Biochemist: This site mixes greasy side chains with charged ones, so a binder has to cover the former without stranding the latter away from water. The target is a YbaB/EbfC family nucleoid-associated protein from Actinomycetes, and the binder is a helical minibinder of 87 residues.

Target: MHADYERLTEEVRTLQTRMAEIRATADSDDGLISATVGGGGELIELWLDPRVYRTQDSGALAESITETIRQAARISQEEGLTIAASLLPPESTPDDTDLRFGPLLHRIDRRDGGR

Starting design: SIYEELIRRLIAVIASKGNPSPETARSILRAVMIVILAFQEENGVDILSEEEARRILEEAKNMSSEEIIDVIYELAERFIEALRRRQ

Structural biologist: The structures and binding effects alike are computed estimates that await experimental confirmation. Each trial is compared with the working design, meaning the best so far.

Biochemist: Would you expect A31L/I34L to destabilise the complex?

Structural biologist: Yes, it is likely destabilised. Both swaps lie in the binder's second helix. Position 31 touches target L87 either way, but L34 keeps L8, E11 and V12 while losing isoleucine's contacts with L15 and L87. Binder A38 also leaves target Q16. Leucine's different branching may fit less well, though either swap could be responsible.

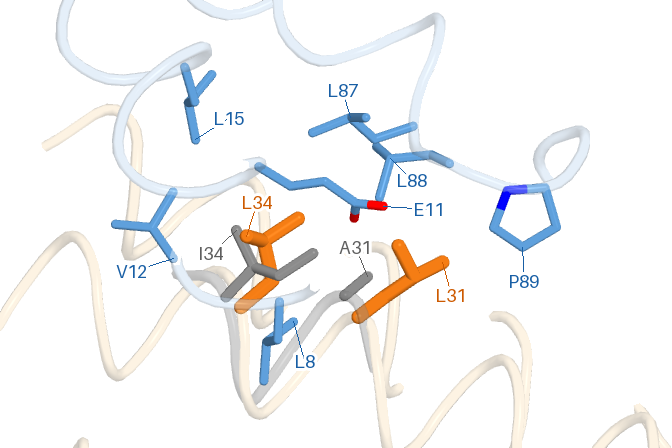
A31L/I34L near target L8, E11, V12, L15 and L87, with old side chains gray, new ones orange and target residues blue. In every panel, a dashed line is a polar contact in that particular model; the description keeps to bonds found in a majority of the models.

Biochemist: Is L10I/R84K harmful or helpful to the complex?

Structural biologist: Neither; it is predicted to be roughly neutral. In the first helix, isoleucine rests against target L88 as leucine does. In the fourth, lysine keeps arginine's positive charge close to target R107, so any repulsion remains. The starting design stays.

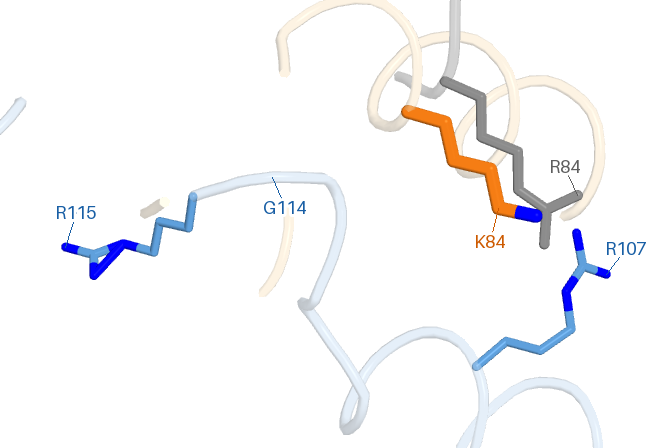
R84K near target R107, G114 and R115.

Biochemist: Does A53L leave binding unchanged?

Structural biologist: No, predicted binding goes down. A53, in the binder's third helix, sits against target Y5. Leucine also reaches target L8, but binder L37 loses its own contact with that residue. I infer that space is tight and the larger side chain crowds its neighbours.

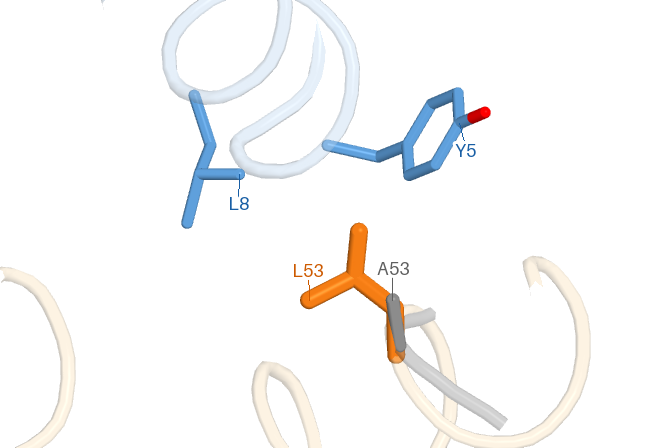
A53L beside target Y5 and L8.

Biochemist: Consider I11V/E41D. Does it raise, lower or preserve binding?

Structural biologist: It preserves it in the prediction, and neither swap is kept. I11, in the first helix, lies against target F101, L104 and L105, whereas valine touches I108 instead. In the second helix, the shorter D41 loses the salt bridge to target R13 but still hydrogen-bonds to Q16, as binder E42 now does too. The new contacts may offset the losses.

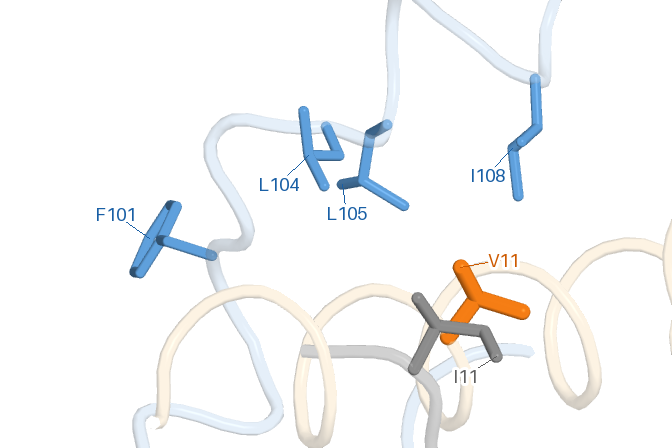
I11V among target F101, L104, L105 and I108.

Biochemist: Does A12G/K17R strengthen the binder's hold?

Structural biologist: No, computed binding stays roughly where it was. A12, in the first helix, only grazes target L105, and glycine makes no steady contact. In the following loop, K17 skims target S92, while arginine forms a salt bridge with E91. Binder R8 and A15 lose some packing, and the pair is set aside.

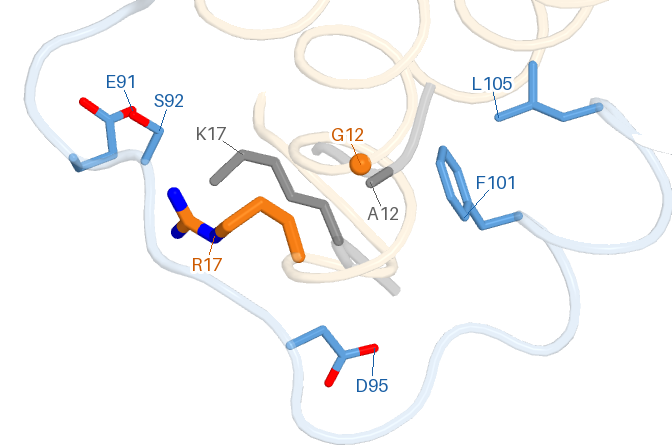
A12G/K17R near target E91, S92 and L105.

Biochemist: Would you expect E5L to destabilise the complex?

Structural biologist: No, the complex is likely stabilised. In the first helix, glutamate holds a charge against the nonpolar target L81. Leucine covers L81 and reaches G80, whose lack of a side chain allows a close approach. Nearby, binder Y3, L6 and R9 pick up target M19, L15 and A84, respectively, although I34 loses L87. Matching a greasy patch with a greasy side chain probably explains the gain, and E5L enters the working design.

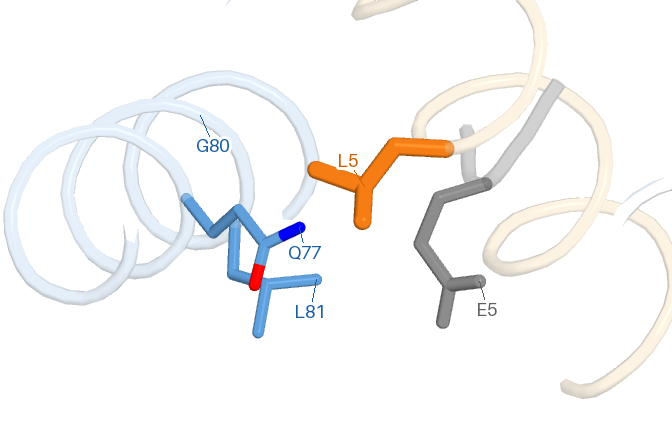
E5L beside target Q77, G80 and L81.

Biochemist: Is L57Y harmful or helpful?

Structural biologist: Very harmful, according to the prediction. L57, in the third helix, nestles against target D4 and Y5, and tyrosine retains only D4. Binder A53 also loses target Y5, while M33 loses L8. The bulky ring probably disrupts how the binder seats against this target helix.

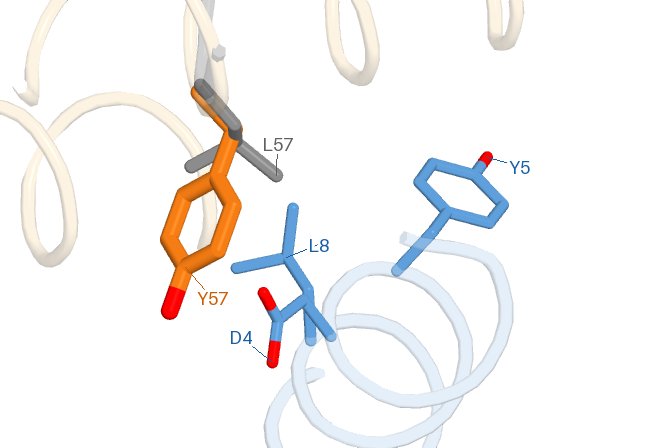
L57Y near target D4, Y5 and L8.

Biochemist: Does L5F/R8Y leave binding unchanged?

Structural biologist: No, modelled binding falls. Phenylalanine keeps target L81 but loses G80, and the contacts that binder L6 and R9 gained with E5L disappear. One turn along the helix, R8 lies on target I108 and pairs with D109, whereas uncharged tyrosine merely brushes L105. Both changes look costly, but this trial cannot separate them.

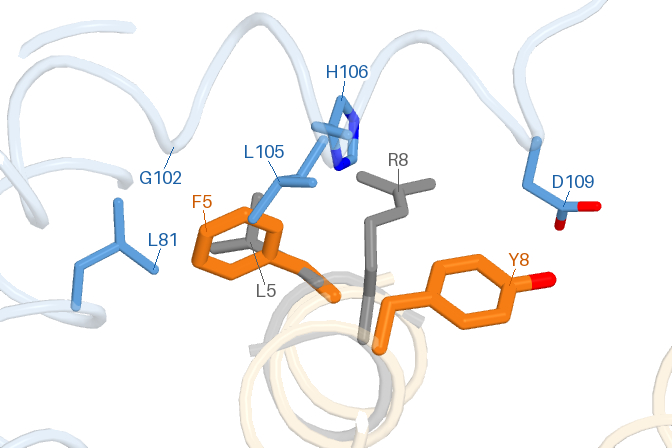
L5F/R8Y near target L81, L105 and D109, with the old binder laid onto the new pose.

Biochemist: Does A53E raise, lower or preserve binding?

Structural biologist: It is predicted to lower it sharply. The variant has no reliably placed complex, so I cannot describe its contacts. Glutamate would put both bulk and charge where alanine meets target Y5. Together with A53L, that suggests this position needs to stay small.

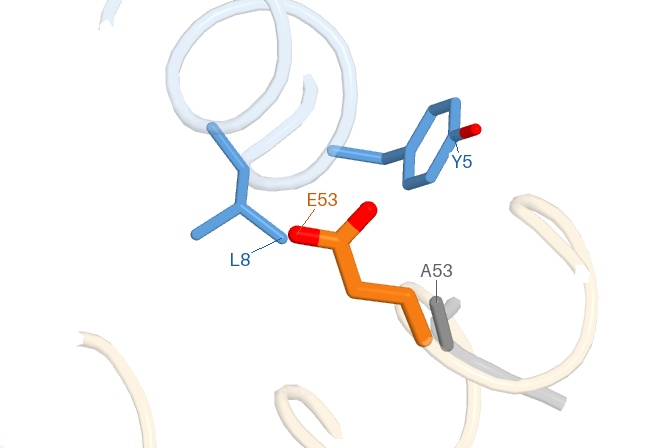
A53E near target Y5 and L8, with the variant laid onto the earlier design's pose.

Biochemist: Does I11F/R54M strengthen the hold on the target?

Structural biologist: No, predicted binding gets weaker. F11 keeps target L104 and L105 but trades F101 for I108. In the third helix, M54 still lies on target Y5 and adds H2, yet it cannot form arginine's salt bridge with E6. The cost could come from that lost pairing, the larger ring or both.

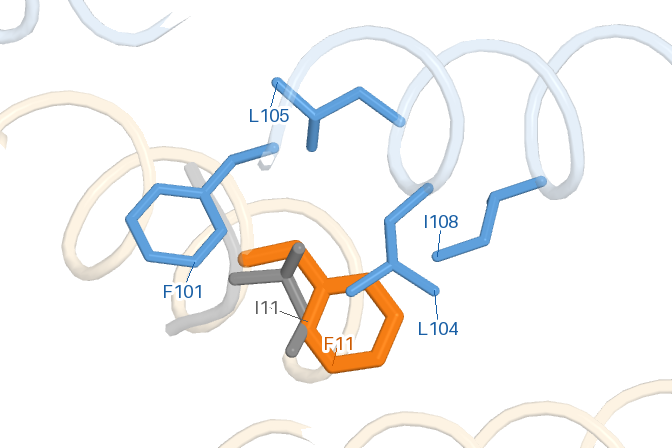
I11F among target F101, L104, L105 and I108.

Biochemist: Would you expect L10P to destabilise the complex?

Structural biologist: No, its stability likely stays the same. Proline hardly reaches target L88, which leucine packs against, while binder L6 and R9 gain target I83 and A85. Proline usually strains a helix, and the contacts do not fully explain its tolerance here. The working design keeps leucine.

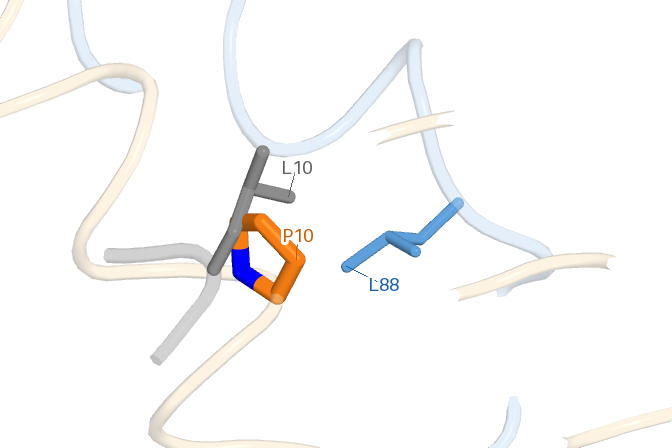
L10P beside target L88.

Biochemist: Is Y3F/A12G harmful or helpful?

Structural biologist: Neither, as far as the prediction shows. In the first helix, phenylalanine meets target M19 just as tyrosine does, suggesting that the hydroxyl is dispensable. G12 has only glancing contact with target P94 and L105, so little changes from alanine. Neither swap is carried forward.

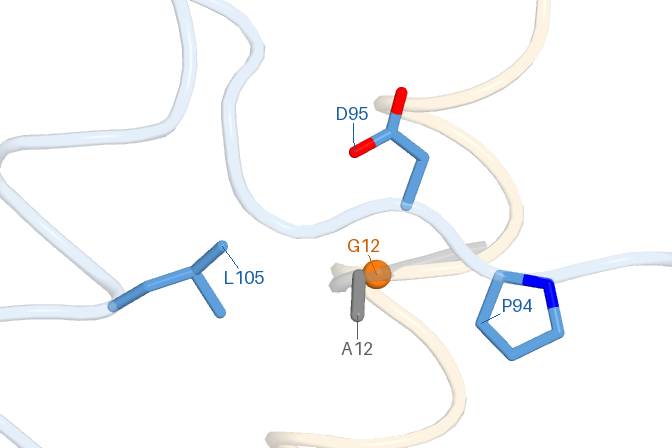
A12G near target P94, D95 and L105.

Biochemist: Does L5A/G18A leave binding unchanged?

Structural biologist: No, computed binding drops. Alanine at position 5 loses target G80 and scarcely reaches L81, and the contacts gained by binder Y3, L6 and R9 with E5L vanish. Loop position 18 has no steady target contact before or after. I suspect the shortened side chain at 5, though a change in loop shape could contribute.

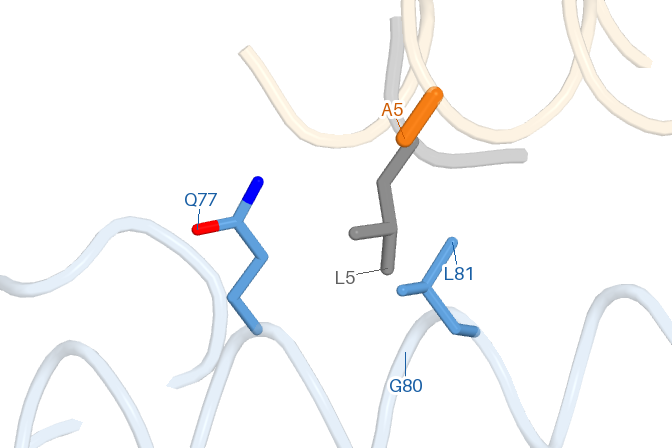
L5A near target Q77, G80 and L81.

Biochemist: Consider I2M/I14D. Does it raise, lower or preserve binding?

Structural biologist: It raises predicted binding. At the start of the first helix, methionine keeps isoleucine's contacts with target M19 and G80 and extends to G39 in a target loop. Further along, D14 gives up isoleucine's packing on target F101 and only grazes D98. Methionine's flexible reach is a plausible explanation, but neither swap is tested alone. Both join E5L in the working design.

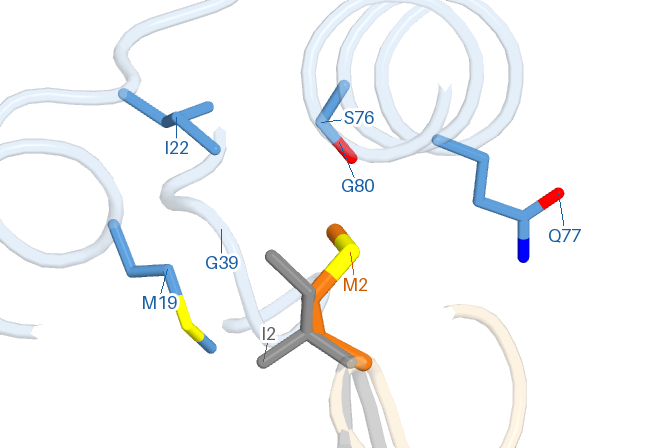
I2M near target M19, G39 and G80.

Biochemist: Does K17R on its own strengthen the hold?

Structural biologist: No, modelled binding stays about level. Neither lysine nor arginine makes a steady target contact from this loop, and the earlier salt bridge to target E91 does not reappear. Lysine stays.

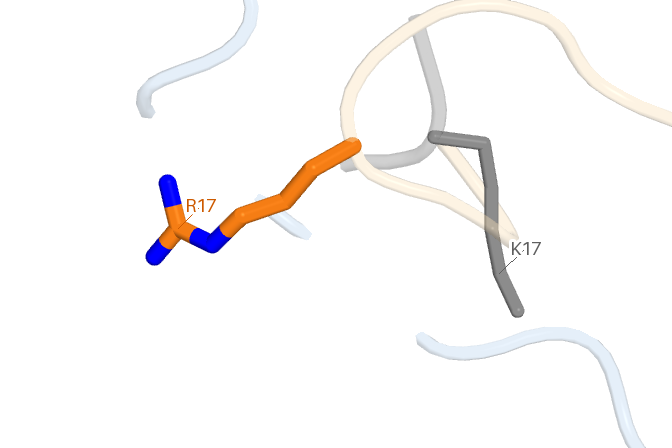
K17R with the old binder laid onto the new pose and no target residue close enough to be drawn.

Biochemist: Would you expect M2T to destabilise the complex?

Structural biologist: Yes, the predicted loss is large. Threonine keeps target M19 but loses G39 and G80, instead touching A20 and hydrogen-bonding to Q16. The binder shifts, and its L5 moves from target Q77 towards M19. A short, polar side chain apparently cannot anchor this end of the helix as methionine or isoleucine can.

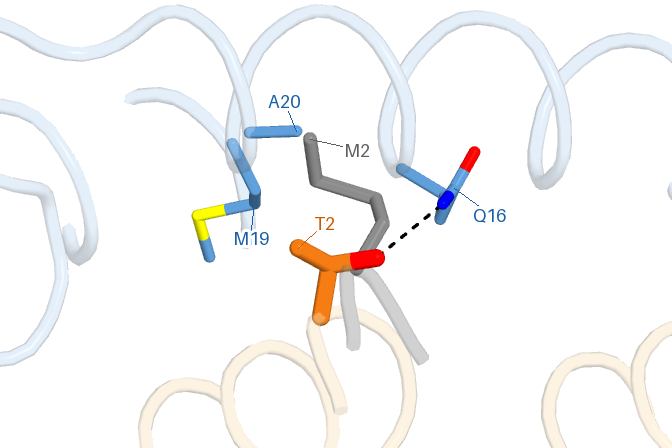
M2T near target Q16, M19 and A20, with the old binder laid onto the new pose.

Biochemist: Is G18K harmful or helpful?

Structural biologist: Neither; the computed effect is roughly neutral. Lysine, like glycine, finds no steady partner on the target, so its charge presumably remains in solvent. Binder R8 loses a salt bridge to target D112 without an evident penalty. The swap is not kept.

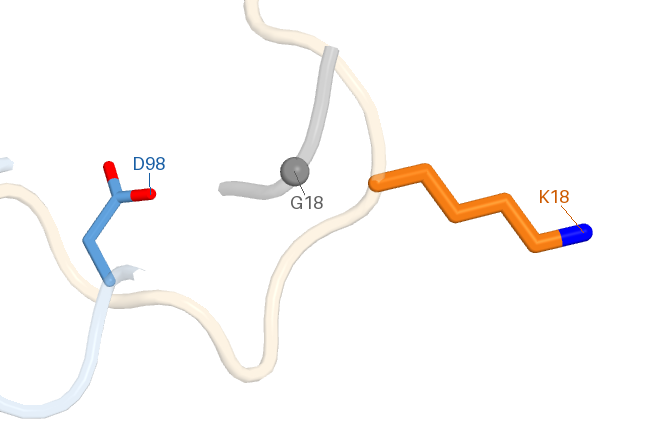
G18K near target D98.

Biochemist: Which design comes out best overall?

Structural biologist: The one carrying I2M/E5L/I14D. It is predicted to bind better than the starting design, and its interface is modelled with confidence.

Final design: SMYELLIRRLIAVDASKGNPSPETARSILRAVMIVILAFQEENGVDILSEEEARRILEEAKNMSSEEIIDVIYELAERFIEALRRRQ

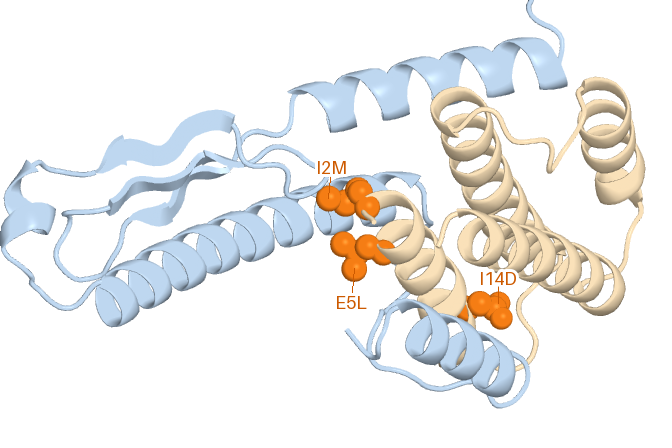
The whole final complex, with the target pale blue, the binder pale orange and side chains that differ from the start shown as orange spheres.

Biochemist: So what does this target want from a binder?

Structural biologist: The predictions favor well-fitted nonpolar side chains at the start of the first helix: methionine at 2 against target M19, G39 and G80, and leucine at 5 against L81. Along target Y5, L8, V12 and L15, they favor keeping the binder's small A53 and its aliphatic L57, I34 and L37. Binder I11 and the fourth helix cover the target patch of F101, L104 and I108.

Around that packing, the best model pairs binder R8 with target D109 and binder R54 with target E6. Both seem worth keeping, although each is only removed alongside another swap. Positions 10, 12, 17 and 18 appear more forgiving, with no predicted gain from the swaps tried. The clearest things to avoid are a short polar residue at 2, glutamate at 5, added bulk or charge at 53, and tyrosine at 57.